# Shaping a nanobody against ribosomal protein L11 methyltransferase

The target was a ribosomal protein L11 methyltransferase from a termite gut metagenome, possibly just one domain of it. The site combined a helical stretch with a nearby loop, both mixing hydrophobic and acidic side chains.

Target sequence: MNYLEFTFHTIPSTEIIHDVLSAVLGEVGFDSFMEHECGIKGYIPKEAFNKEAMEEALRDFPLDDVRISYIWQEAEDKDWNEEWEKNRQ

Starting nanobody: EVQLQASGGGLVQAGGSLRLSCAASGSSGRIVIIAWYRQSPGKERELVAKSELGIVTYADSVKGRFTISNDAAKNTVDLQMNSLKPEDTAVYYCNALFLKRKVHRPGLAWVWGQGTQVTVSS

Computed backbone of the complex, before any changes:
């Protein structure tokens, strides 16, 4: 399955803000998330991605005074074994 | 399912005080926003007070008279209303945004409470 990987940055950066952001993005088709320095990474299938819907959801972010920025790239399928092996180390 | 219930309304004379409570039941989530609204007959529902992650704002018409507070023992968010005026007469509602942690991703839900009548006589 072909995915896009988004790296979101938030100001301020807190666990609660990251959790709210993850929930908001889940409503527009993101299906997995990882904690990242000062933000989160989010993953969405290319065929489910709608930039306008995502941007609207970010504009309607329910918390005041939170700035959200992002960059993105195409992602290959995740290597579960490689991530599992890394966490064992 | 998360449910909210507003309570504590009643009849009070001008200058008096009331304390409203908003209680959550069935909740496994965390409240990230809680707000009190009121609606008088023939008027639109208006925001009275909001707490967002502990940051509180008030409508100008109630500043200095109303205070949001938490009661951790009862798991309620209260609205203390002092120096009440006849124009504060309304049905008061509470509304909350819950953050639910799930195994794979968090979820958000807006929930409204049933209203409670506040009547302030002159």
């Amino acid at each position: 399955m072909n995915y896009l990987e988004f790296t979101f940055h938030t100001i301020p950066s807190t666990e609660i803000i990251h959790d709210v952001l993850s929930a908001v993005l889940g409503e527009v088709g993101f299906d997995s998330f990882m904690e990242h320095e000062c933000g989160i990474k989010g993953y969405i299938p290319k065929e489910a991605f709608n930039k306008e819907a995502m941007e609207e959801a970010l504009r309607d972010f329910p918390l005041d005074d939170v700035r959200i920025s992002y960059i993105w790239q195409e992602a290959e399928d995740k290597d579960w074994n490689e991530e599992w092996e890394k966490n064992r180390q | 399912e998360v449910q909210l219930q507003a309570s504590g309304g009643g009849l009070v004379q001008a200058g008096g005080s009331l304390r409203l409570s908003c209680a959550a039941s069935g909740s496994s989530g965390r409240i990230v926003i809680i707000a009190w609204y009121r609606q008088s007959p023939g008027k639109e529902r208006e925001l009275v007070a909001k707490s967002e992650l502990g940051i509180v704002t008030y409508a100008d018409s109630v500043k200095g008279r109303f205070t949001i507070s938490n009661d951790a023992a009862k798991n309620t968010v209260d609205l203390q209303m002092n120096s009440l005026k006849p124009e504060d007469t309304a049905v008061y509602y509470c509304n909350a945004l819950f953050l639910k942690r799930k195994v794979h991703r968090p979820g958000l839900a807006w929930v409204w409470g049933q209203g409670t009548q506040v009547t302030v006589s002159s």

Nothing was measured at the bench: all structures and effects on binding were computed. Numbering runs sequentially along each chain rather than following an antibody scheme.

At the start, the binder's CDR3 lay along the target helix from Asp19 to Gly26, while CDR1 and CDR2 met the target's Ile16, Leu63 and Asp64. Each variant was made from, and compared with, the best design so far, called the parent.

## CDR3 against the helix

G107P had a strongly negative predicted effect. The binder's Gly107 had only grazed target Ala23, and with proline the complex could not be modelled reliably. Proline may have restricted the backbone shape this loop needed.

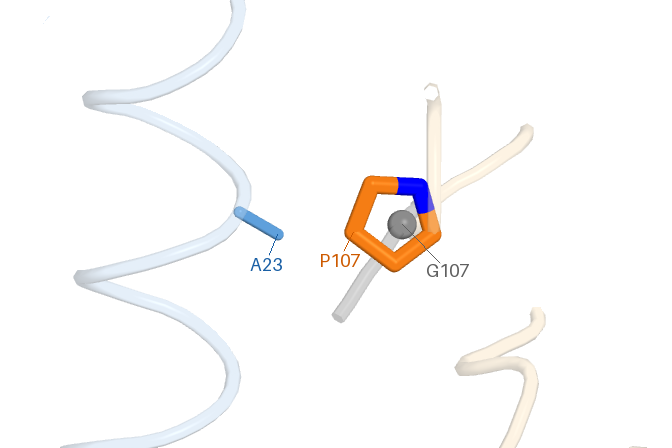
G107P beside target Ala23, with the old side chain in gray, the new one in orange and target residues in blue. These views use one predicted model apiece and draw its polar contacts as dashes; the discussion ignores those that don't recur across predictions.

L108G sharply reduced predicted binding. The binder's Leu108 had rested on target Val20 and Ala23. Glycine has no side chain to cover that hydrophobic patch, which may be why no dependable binding position emerged.

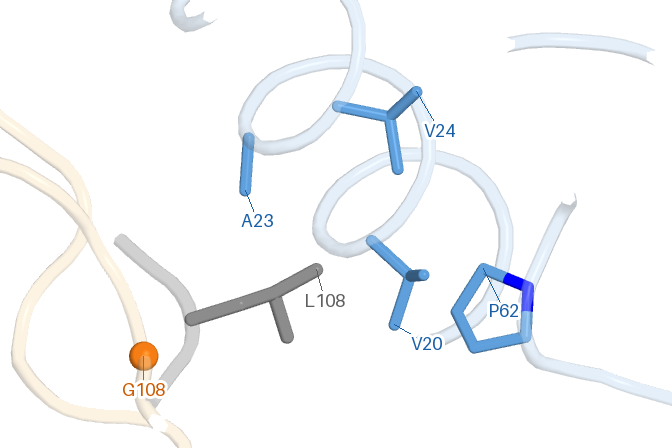
L108G, laid onto the parent's pose, with target Val20, Ala23, Val24 and Pro62.

I33L/L108Y came out far behind in the prediction. It altered both the binder's Ile33, which had leaned on target Leu63, and the leucine on the helix. The docking was uncertain, and this pair alone could not show which substitution was responsible.

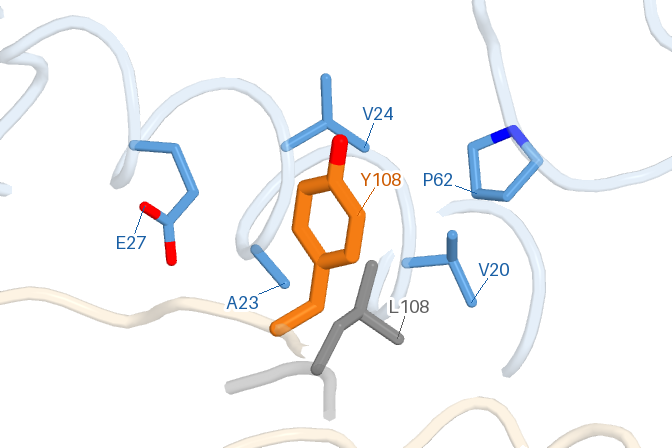
L108Y from the double variant, with target Val20, Ala23, Val24 and Glu27.

L108Y alone left predicted binding about unchanged, and the parent stayed. Tyrosine gave up target Val20, kept Ala23 and reached Val24 and Glu27, making a backbone hydrogen bond with the latter. The salt bridge to target Asp19 passed from binder Arg101 to Arg30. This even trade suggested that the preceding loss came from I33L, alone or in combination with the tyrosine.

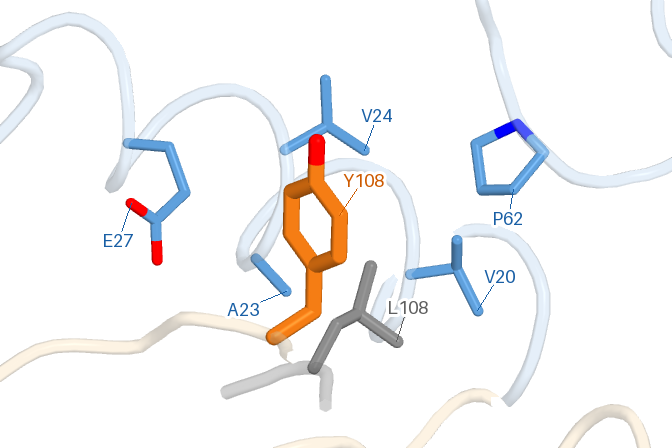
L108Y alone, with target Val20, Ala23, Val24 and Glu27.

## CDR2 and the target loop

E52I was predicted to be harmful. The binder's Glu52 had lain against target Leu63 and Asp64, hydrogen bonding to the Asp64 backbone despite their like charges. Isoleucine removed the charge but also the polar group, a plausible reason the variant could not be placed with confidence.

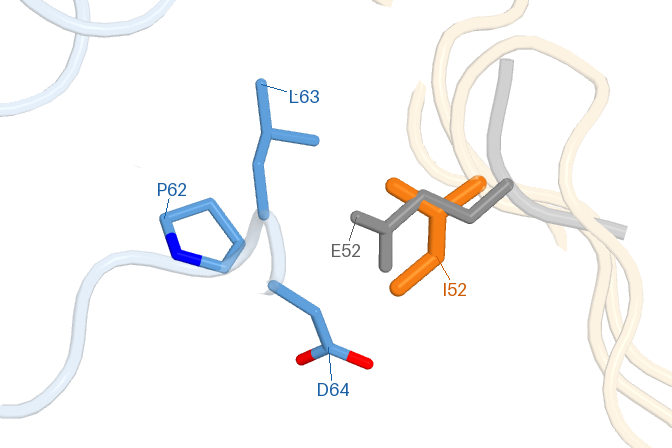
E52I near target Pro62, Leu63 and Asp64.

With R30N/E52L, predicted binding fell steeply. Binder Arg30 had touched target Ile16, and position 52 again lost its hydrogen-bonding side chain. Without a trustworthy structure or single substitutions, the two effects could not be separated.

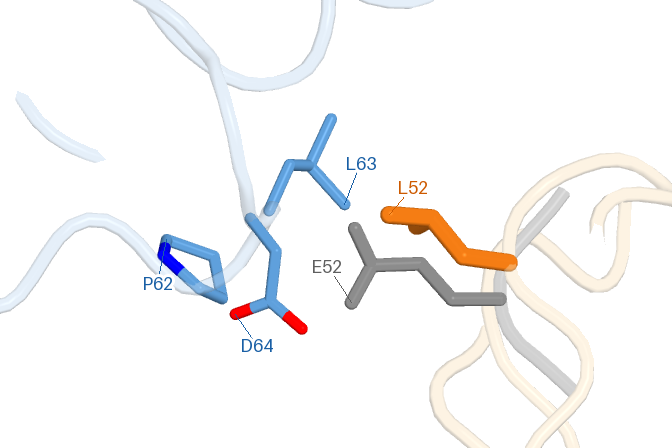
E52L near target Pro62, Leu63 and Asp64.

## Around the site's acidic residues

P106H/G107F improved predicted binding and became the parent. Binder Pro106 had contacted target Asp19 and Ser22, whereas histidine contacted Asp19 and Ala23. Phe107 merely brushed target Ala23 and Glu27. Meanwhile, binder Arg105 gained a salt bridge to Glu27 as Arg101 lost its bridge to Asp19, so the benefit may have come from the loop settling differently.

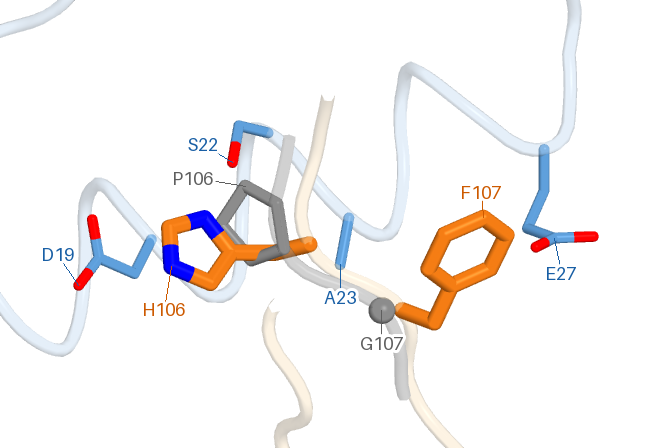
P106H/G107F with target Asp19, Ser22, Ala23 and Glu27.

E52Q had a positive predicted effect and was carried forward. Glutamine kept the packing against target Leu63 and Asp64 and the hydrogen bond to the Asp64 backbone, although binder Leu53 lost touch with Leu63. An amide has nearly the shape of a carboxylate, so it probably relieved the repulsion from Asp64 while preserving the fit.

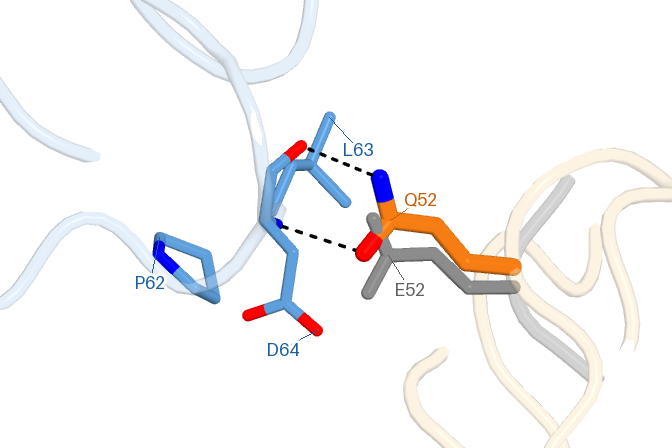
E52Q near target Pro62, Leu63 and Asp64.

## Across the helix face and its borders

R30K/I33Q/L108M was predicted to be very harmful. In the binder, Lys30 still met target Ile16, and Met108 added Val24 and Pro62 to leucine's contacts. Gln33, however, exchanged packing on target Leu63 for a hydrogen bond to the Pro62 backbone, and binder Arg105 lost one to the Gly26 backbone. Uncovering Leu63 may have cost more than the new contacts returned.

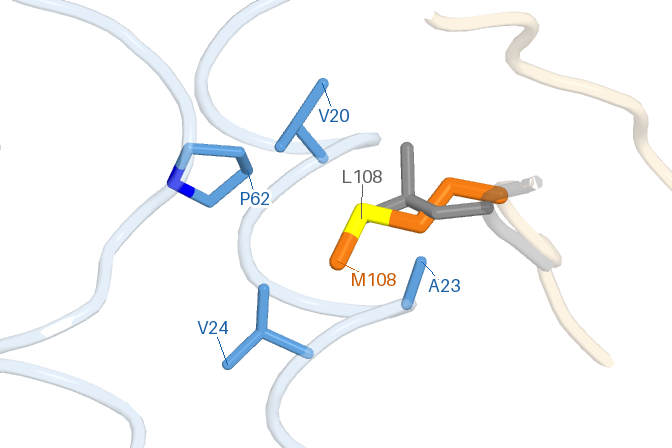
L108M with target Val20, Ala23, Val24 and Pro62.

H106R/F107G fell far behind the parent in the prediction. Binder Arg106 kept histidine's contacts and added a salt bridge to target Asp19, while Gly107 still skimmed Ala23. But binder Arg105 lost its hydrogen bonds to the backbone of target Ala23 and Gly26, hinting that the new charge pair came at the expense of the loop's seating.

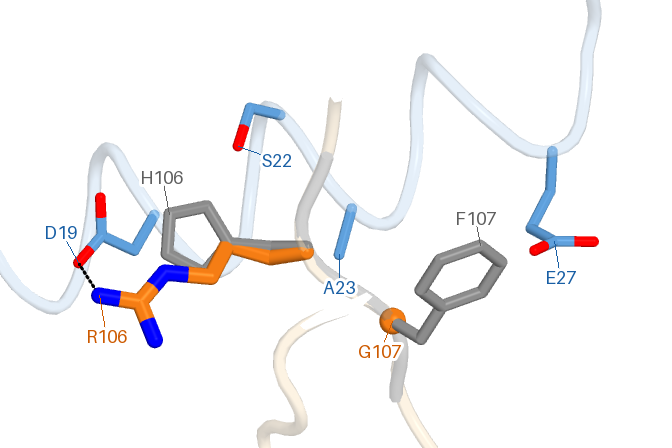
H106R/F107G with target Asp19, Ser22, Ala23 and Glu27.

## The patch around target Ile16

V32L/L53P/L99M greatly reduced predicted binding. Binder Val32 and Leu53 had both pressed on target Ile16; Leu32 only grazed Ile16 and Val20, and Pro53 made no lasting contact. Met99 retained target Asp19 and Val20, but binder Leu108 slipped off Val20. Thinner hydrophobic cover on the helix probably outweighed new contacts with target Pro62 and Asp65.

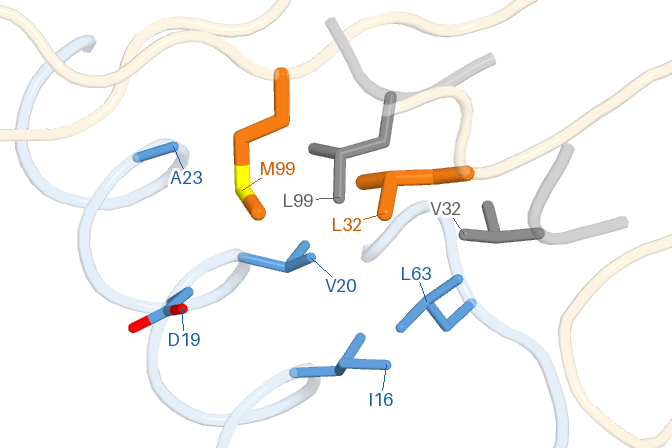
L99M and V32L with target Ile16, Asp19, Val20, Ala23 and Leu63.

For L53D/F107A, the predicted effect was strongly negative. Binder Asp53 left target Ile16, consistent with a short, charged side chain being a poor partner for a hydrophobic one. Ala107 stayed lightly against target Ala23, but binder Arg105 again lost both hydrogen bonds to the helix backbone, so either substitution could have contributed.

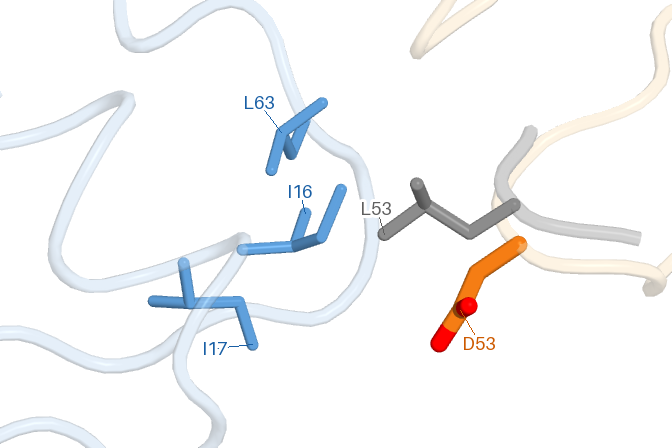
L53D near target Ile16, Ile17 and Leu63.

I33F/L53M/R105S came out far behind in the prediction, with no reliable docking. The replaced binder residues had covered target Leu63 and Ile16 and, through Arg105, bonded to Ala23, Gly26 and Glu27. Serine cannot supply arginine's reach or charge, though the other changes may also have hurt.

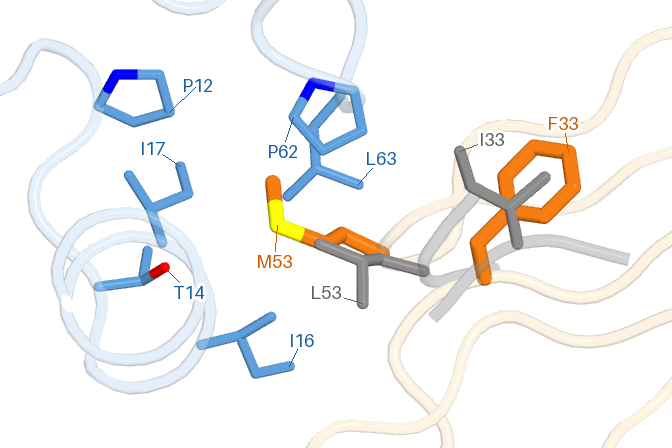
L53M and I33F with nearby target residues, including Ile16, Pro62 and Leu63.

R30Q/K100Y/F107T was predicted to be helpful and became the parent. Like the residues they replaced, binder Gln30 lay on target Ile16, Tyr100 had no persistent target contact, and Thr107 brushed Ala23. Binder Arg101 regained its salt bridge to target Asp19, while Arg105 lost its hydrogen bond to Ala23. The restored bridge may have helped, but the contacts did not single out a substitution.

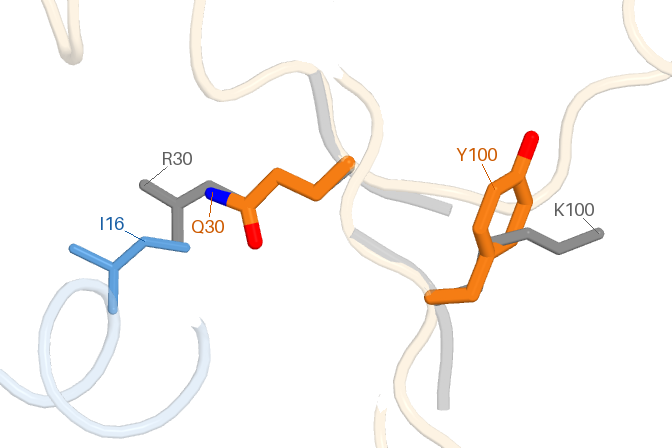
R30Q and K100Y, shown with target Ile16.

## Polar contacts and their hydrophobic neighbours

R101I/R105Y/L108Y cut predicted binding severely. Binder Ile101 hardly reached target Asp19 and Tyr105 made no stable contact, so both arginine salt bridges vanished. Tyr108 traded target Val20 for Val24 and Glu27, hydrogen bonding to the latter. Since L108Y had been harmless in an earlier parent, the missing arginines were the likelier cause.

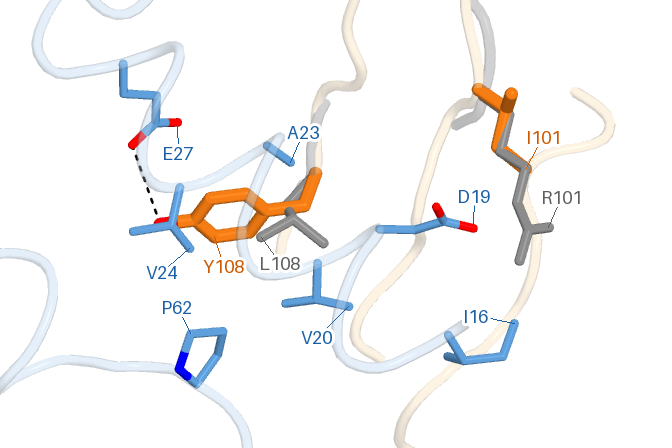
L108Y and R101I with target residues including Asp19, Val20, Ala23, Val24 and Glu27.

K50Y/L108F had a large negative predicted effect. Binder Lys50's salt bridge to target Asp64 became a tyrosine hydrogen bond, and Phe108 shifted from Val20 toward Val24 and Glu27. Binder Gln30 also lost target Ile16, and Arg105 its bridge to Glu27. Weaker charge pairing on both helix and loop could explain the drop.

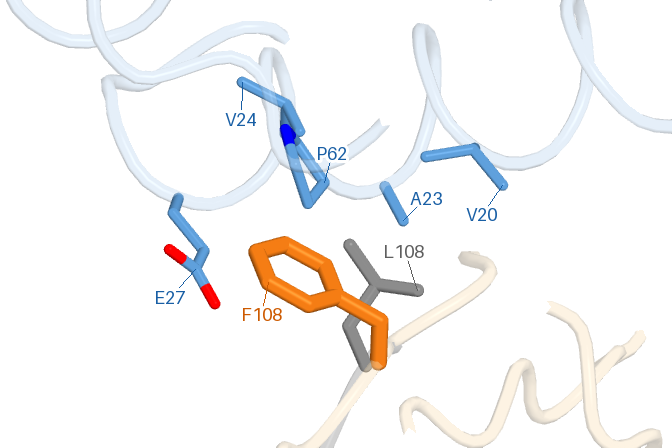
L108F with target Val20, Ala23, Val24, Glu27 and Pro62.

Predicted binding was much reduced by Q52N/L53V/L99H, and the binder's placement became uncertain. The shorter Asn52 and Val53 may have fallen short of target Asp64 and Ile16, while His99 put a polar ring where leucine had met Asp19 and Val20. No contacts were available to check these ideas.

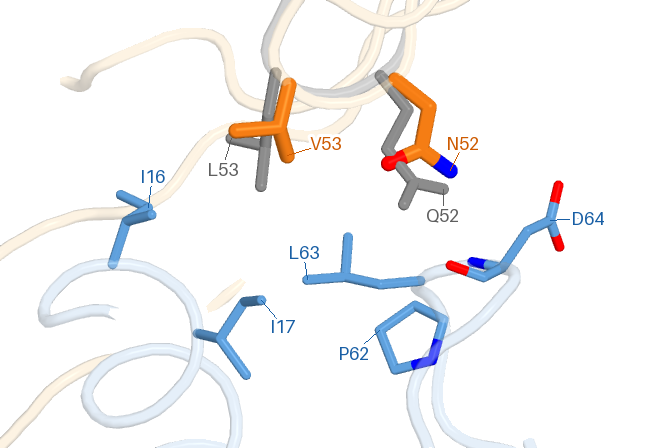
Q52N and L53V, laid onto the parent's pose, with target Ile16, Ile17, Pro62, Leu63 and Asp64.

## The interface as a whole

The best design carried R30Q/E52Q/K100Y/P106H/G107T. It came out far ahead of the start in the prediction, with a confidently modelled interface.

Final nanobody: EVQLQASGGGLVQAGGSLRLSCAASGSSGQIVIIAWYRQSPGKERELVAKSQLGIVTYADSVKGRFTISNDAAKNTVDLQMNSLKPEDTAVYYCNALFLYRKVHRHTLAWVWGQGTQVTVSS

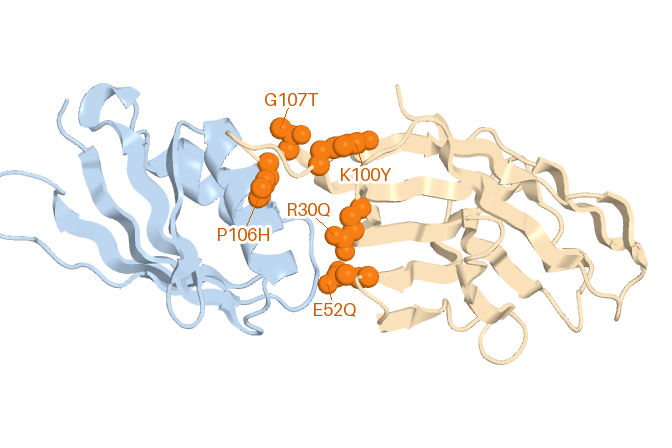
The final complex, with the target in pale blue, the binder in pale orange and side chains that differ from the start as orange spheres.

The predictions favored hydrophobic cover from aliphatic binder residues: Val32 and Leu53 on target Ile16, Ile33 on Leu63, Leu97 on Pro62, Leu99 on Val20, and Leu108 on Val20 and Ala23. Around these, they favored positive partners for the target's acids, with binder Lys50 at Asp64, Arg101 at Asp19 and Arg105 at Glu27. Binder position 52 did best as a neutral glutamine that hydrogen bonded to the Asp64 backbone. His106 sat against the helix, while its lightly engaged neighbour at 107 accommodated phenylalanine or threonine.

The predictions argued against glycine at binder position 108, proline at 107, and an acidic or purely hydrophobic side chain at 52. Less directly, because the substitutions came in groups, they also argued against replacing Ile33, Leu53 or the salt-bridging residues, even in exchange for new contacts elsewhere.